Minibinder design against the TLDc domain of interferon-induced protein 44

The target is the TLDc domain of chimpanzee interferon-induced protein 44. The site is a helical stretch near its N terminus, together with neighbouring loops.

Target sequence: MAVTTRLTWLHEKILQNHFGGKRLSLLYKGSVHGFHNGVLLDRCCNQGPTLTVIYSEDHIIGAYAEEGYQERKYASIILFALQETKISEWKLGLYTPETLFCCDVAKYNSPTNFQIDGRNRKVIMDLKTMENLGLAQNCTISIQDYEVFRCE

Starting minibinder, 63 residues: NHSVDVSGFSRRKKRIFRKYVREFFGADVPEDDEALNYYSLAQFSAEDQGEVRQLAASVAALN

Computed backbone of the complex, before any changes:
């Protein structure tokens, strides 16, 4: 049975064009494969350039890793927010996949600008990151669903 | 039926629809909102007609 993306045709084309024009192939969807970062990493590491899309009420936000994810290795992360048809992006910097997709570490005072907590279904951002993405929200955004694509 | 009904689109949604018809398909679109309401697909291949309908559905779904 095929897993289908929550992206509309238009949003898929906009993201595809913005991040290098490559086809998006769905690797992981939280509502199908389970809201567990371990399952996400098992399916998504070593897949090359990778796009993560997070659905939260009125927001589509995410992360692009041109190098992709490799266990315990840094990748250059570009964050984005897609509002209607406009992409705002912010160069987050170097994260390992374990630091980016982190459960429960957000409870401890580790200085991080951005975390995706699949287990608790929350995205945690500092104020600077929210401002650079054009978001007028508190530091916590709920995850209705999230998806990860291979960019090929 | 060789048209797509966008008469229910706000002026903003019509602007977005025109933009992406031009950008993705290189096709002519009316600037007049009333002329756009039942946008003819006759200029498109059958494959492209399907994609223009998907574009319209995507624009309709925008907040």
């Amino acid at each position: 049975m095929a897993v289908t993306t929550r992206l509309t045709w238009l949003h898929e084309k906009i993201l595809q064009n913005h991040f290098g024009g490559k086809r998006l192939s769905l690797l992981y969807k939280g509502s199908v494969h389970g809201f567990h970062n371990g399952v996400l990493l098992d399916r998504c590491c070593n897949q090359g350039p990778t796009l993560t899309v997070i659905y939260s009420e009125d927001h589509i936000i995410g992360a692009y890793a041109e190098e992709g994810y490799q266990e315990r290795k840094y990748a250059s992360i570009i964050l984005f927010a897609l509002q209607e048809t406009k992409i705002s992006e912010w160069k987050l910097g170097l994260y390992t996949p374990e630091t980016l997709f982190c459960c429960d570490v957000a409870k401890y005072n580790s200085p991080t600008n951005f975390q995706i907590d699949g287990r608790n279904r929350k995205v945690i951002m500092d104020l600077k990151t929210m401002e650079n993405l054009g978001l007028a929200q508190n530091c916590t955004i709920s995850i209705q669903d999230y998806e990860v694509f291979r960019c090929e | 039926n060789h048209s797509v009904d966008v008469s229910g689109f706000s002026r903003r949604k019509k602007r977005i629809f025109r933009k992406y018809v031009r950008e993705f398909f290189g096709a002519d679109v009316p600037e007049d909102d009333e002329a756009l309401n039942y946008y003819s697909l006759a200029q498109f291949s059958a494959e492209d007609q399907g994609e223009v309908r998907q574009l319209a559905a995507s624009v309709a779904a925008l907040n």

On the target, W9, L10, H11, K13, I14 and N17 form the helical part of the site, while T8, D58, E84 and T85 lie in loops. In the binder's first helix, R12 and I16 meet the target's E84–T85 loop, and Y20, F24 and F25 cover the helical part. In its third helix, E51, Q54, L55 and S58 gather around target W9 and L10, and L62, just beyond that helix, rests against target E84.

All structures and effects on binding described here are computed rather than measured, and reflect how a model judges each interface. Each variant is compared with its parent, the best design up to that point, and all substitutions are in the binder.

The first variant changes Q to E at position 54 and is expected to enhance affinity slightly. Both side chains lie against target W9 from the third helix. Their shapes are similar, so the negative charge may be what helps, although no new salt bridge appears. This variant becomes the parent.

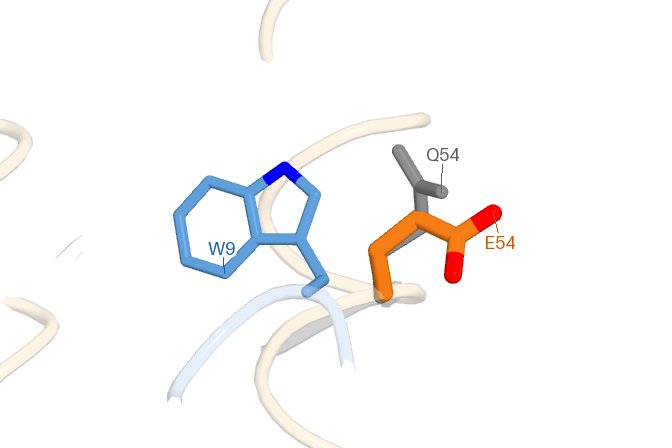
Q to E at position 54 beside target W9, with the old side chain gray, the new one orange and the target residue blue. Dashes in these pictures mark polar contacts in a single prediction; some don't hold up in repeat predictions, and the text doesn't count them.

Combining R to K at position 12, I to L at 16, E to Q at 54 and S to Q at 58 is expected to reduce affinity greatly. In the parent, R12 and I16 engage target E84, and S58 hydrogen bonds to the backbone of target W9 and L10. The variant cannot be placed reliably, so its contacts are unknown. Glutamine may be too long for the serine's place, but no single substitution can be blamed.

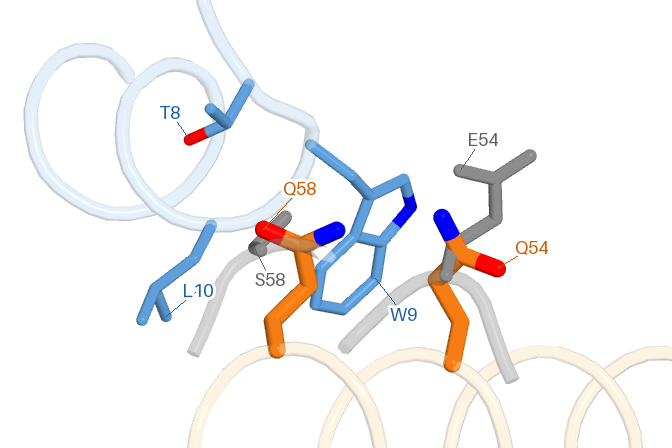
S to Q at position 58 and E to Q at 54, with target T8, W9 and L10.

With Y to F at position 39, G to A at 50, E to Q at 51 and N to Q at 63, predicted affinity is about unchanged. Positions 39 and 50 have no lasting contact with the target, and 63 only grazes target E84. Binder Q51 lies against target W9 as the glutamate does, suggesting that this contact needs no charge. Binder I16 picks up target T85, but the parent stays.

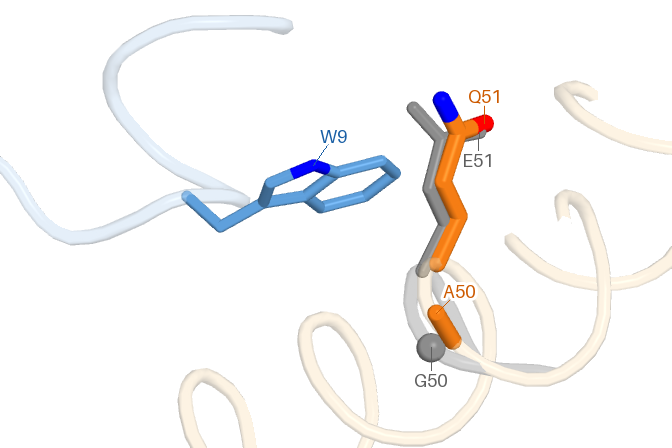
E to Q at position 51 and G to A at 50, with target W9.

Changing E to W at position 54 is expected to reduce affinity. The new tryptophan still meets target W9, but binder F25 loses its own contact with that residue. A bulky ring may disturb the packing around W9, and it also removes the negative charge. E54 is kept.

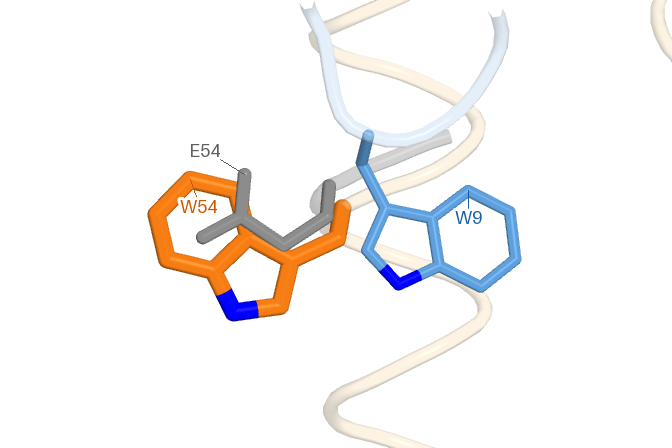
E to W at position 54, with target W9.

Y to V at position 20 together with F to I at 24 is expected to reduce affinity. The parent's Y20 spans target L10, I14 and T85, whereas valine only brushes L10 and T85. Residue 24 keeps target K13 but trades W9 and L10 for I14 and N17. In the shifted pose, binder R15, I16 and K19 gain contacts with the E84–T85 loop, while F25 leaves target W9, L55 leaves L10, and S58 loses its hydrogen bond to W9. The smaller side chains seem unable to seat the helix as the rings do, and neither is kept.

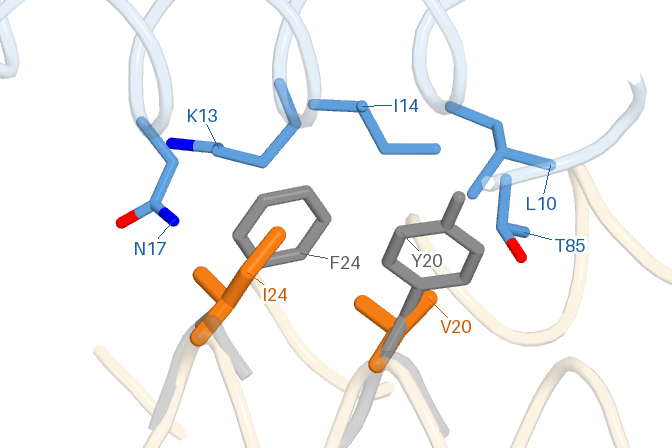
F to I at position 24 and Y to V at 20, with the old binder laid onto the new pose beside target L10, K13, I14, N17 and T85.

Substituting E to D at position 54 leaves expected affinity much the same. Aspartate still reaches target W9, though binder Y20 loses touch with target I14. Either acid appears to serve, which fits charge mattering more than length here. The parent retains E54.

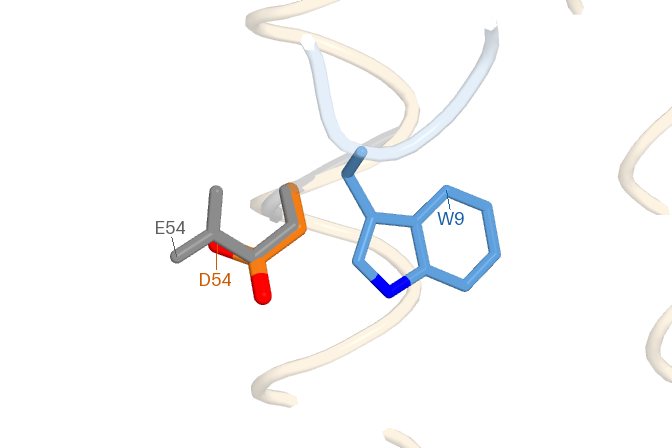
E to D at position 54, with target W9.

For Y to Q at position 20 with S to W at 58, a large reduction in affinity is expected. The model finds no dependable arrangement for the complex. Plausibly, glutamine cannot replace the ring over target L10 and I14, and tryptophan cannot fit where serine approaches the target backbone, but the two effects are not separated.

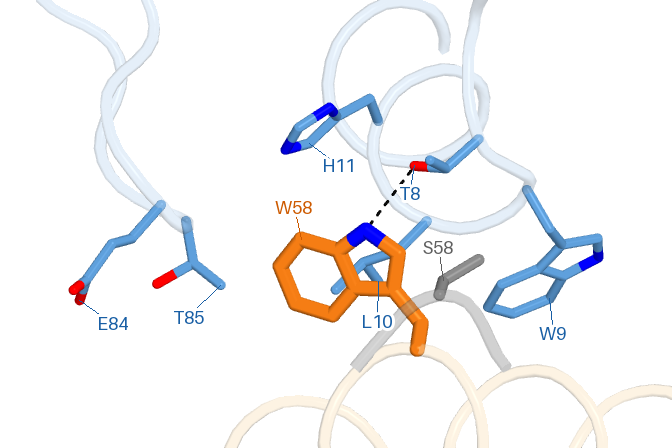
S to W at position 58, with target T8, W9, L10, H11, E84 and T85.

R to H at position 12 with D to S at 48 is expected to enhance affinity. Histidine stays against target E84 and replaces arginine's salt bridge with a hydrogen bond. Position 48, in the third helix, has no stable target contact before or after. A compact hydrogen-bonding partner may suit E84 better than a long, flexible one, though position 48 could contribute indirectly. Both substitutions pass into the new parent.

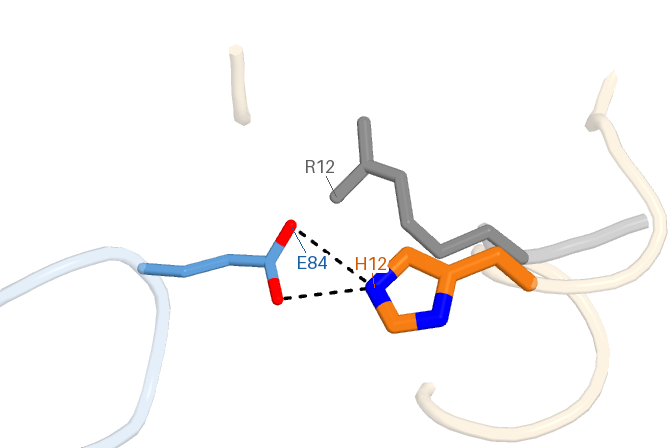
R to H at position 12, with target E84.

Changing D to E at position 28 is expected to leave affinity essentially as it is. Neither acid makes sustained contact with the target from this binder loop, and the charge is conserved. The parent stays.

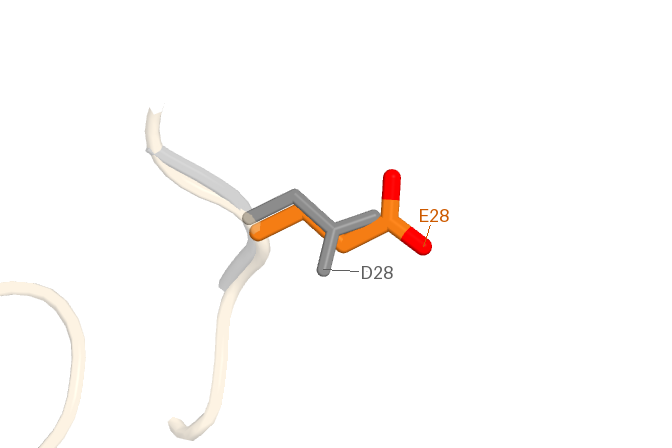
D to E at position 28, with no target residue near enough to draw.

Pairing Y to Q at position 20 with F to V at 24 is expected to reduce affinity sharply. The parent's rings cover target W9, L10, K13, I14 and T85, while the variant has no trustworthy placement. As with the earlier pair at these positions, the loss of broad hydrophobic surface is a likely cause.

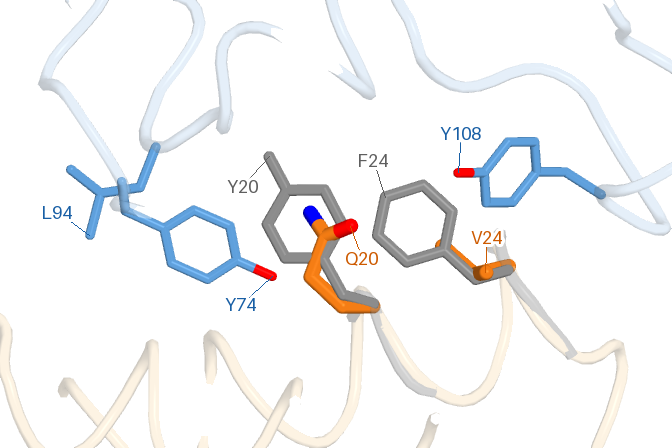
F to V at position 24 and Y to Q at 20, with the old binder laid onto the new pose beside target Y74, L94 and Y108.

The substitution I to R at position 16 is expected to reduce affinity greatly. Isoleucine nestles against target E84 and T85. Arginine forms a salt bridge with E84 but leaves T85, and binder H12 loses both its hydrogen bond and its packing with E84. Binder F24 also loses target L10, although Y20 and L62 gain interactions with T85. Arginine appears to displace H12, showing how a new salt bridge can cost more than it brings. I16 is kept.

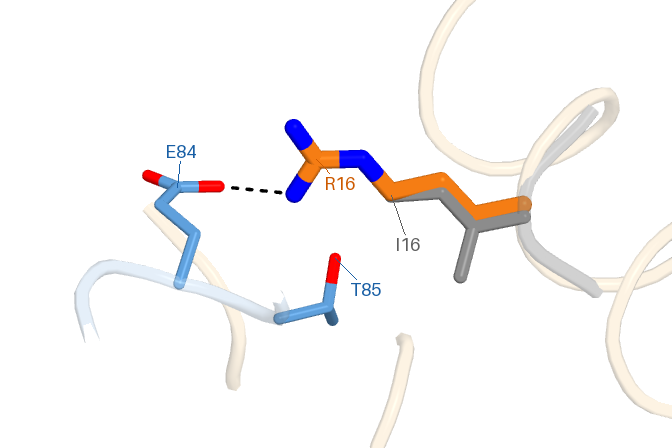
I to R at position 16, with target E84 and T85.

A variant carrying I to H at position 16, Y to I at 20, S to F at 58 and N to Y at 63 is expected to reduce affinity by a wide margin. Its pose is too uncertain for contacts to be read. It alters the packing against the E84–T85 loop, removes the ring over target L10 and drops the hydroxyl that bonds to the target backbone, any of which could matter.

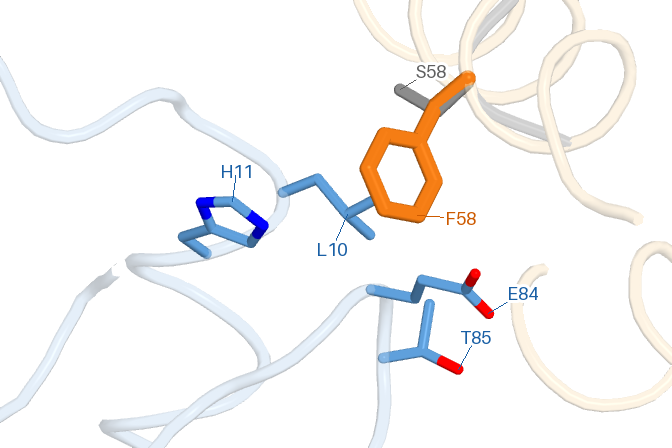
S to F at position 58, with the old binder laid onto the new pose beside target L10, H11, E84 and T85.

Together, H to R at position 12, A to D at 35, N to D at 37 and S to K at 48 are expected to reduce affinity. Arginine restores the salt bridge to target E84 in place of histidine's hydrogen bond, and the other positions stay off the interface. This again suggests a preference for histidine, but position 48 changes in both comparisons, so the effect is not isolated. The parent stays.

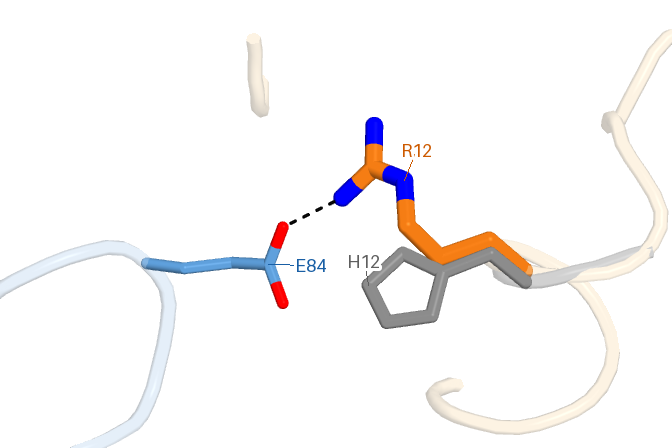
H to R at position 12, with target E84.

From N to S at position 1, F to L at 9, E to K at 23 and Q to R at 43, a slight enhancement of affinity is expected. Residue 23, in the first helix, only skims target N17 in either form, and the others sit in loops without persistent target contact. The contacts do not explain the gain. All four substitutions are carried forward.

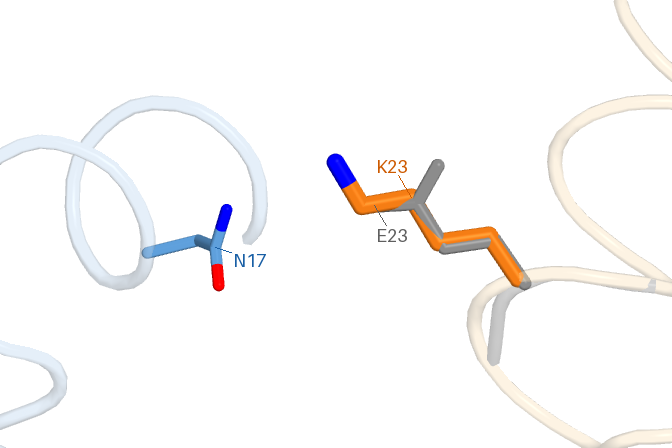
E to K at position 23, with target N17.

Combining S to T at position 3, H to K at 12, I to L at 16 and E to Q at 54 is expected to reduce affinity greatly. Lysine makes a salt bridge with target E84 but lacks histidine's packing, and leucine leaves E84 for a faint contact with T85. Binder Y20 loses target I14, Q54 still meets target W9, and position 3 remains off the interface. Looser packing around E84 may be responsible, perhaps along with the lost charge at 54.

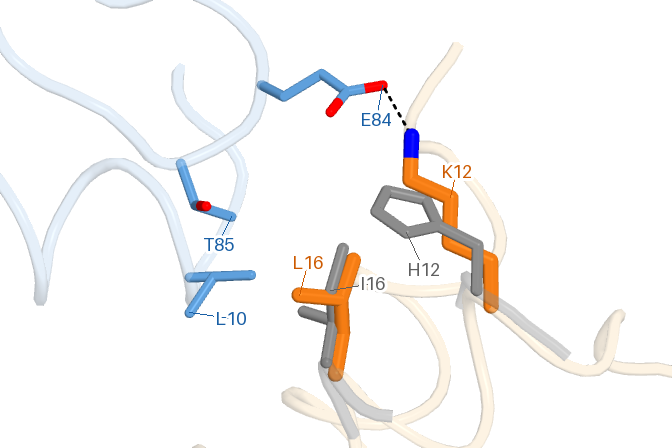
I to L at position 16 and H to K at 12, with target L10, E84 and T85.

The best design overall is the last parent, which differs from the start by carrying S1, L9, H12, K23, R43, S48 and E54. Together these are expected to enhance affinity greatly, and the interface is predicted with confidence.

Final sequence: SHSVDVSGLSRHKKRIFRKYVRKFFGADVPEDDEALNYYSLARFSAESQGEVRELAASVAALN

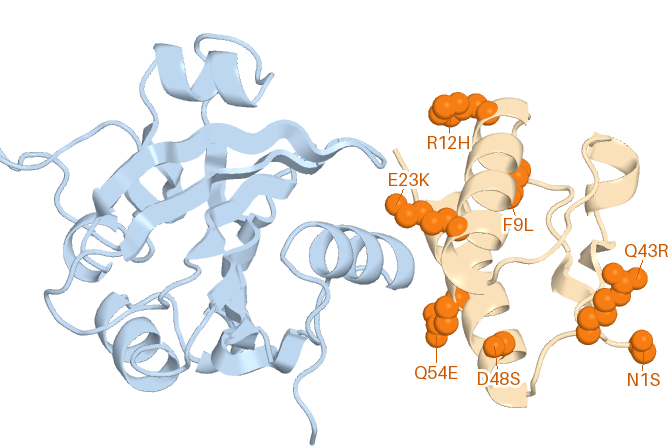
The final complex, with the target pale blue, the binder pale orange and the side chains that differ from the start as orange spheres.

The predictions favor a binder that covers target W9, L10 and I14 with aromatic side chains at positions 20, 24 and 25, supported by L55. They favor a small hydrogen-bonding serine at 58 against the target backbone, and an acid at 54 beside W9. At target E84 they favor close packing from I16 and L62, probably with histidine at 12. They disfavor arginine at 16, tryptophan at 54, and swapping the rings at 20 and 24 for smaller side chains. Larger residues at 58 and long basic residues at 12 also look best avoided, although that evidence comes only from combined substitutions.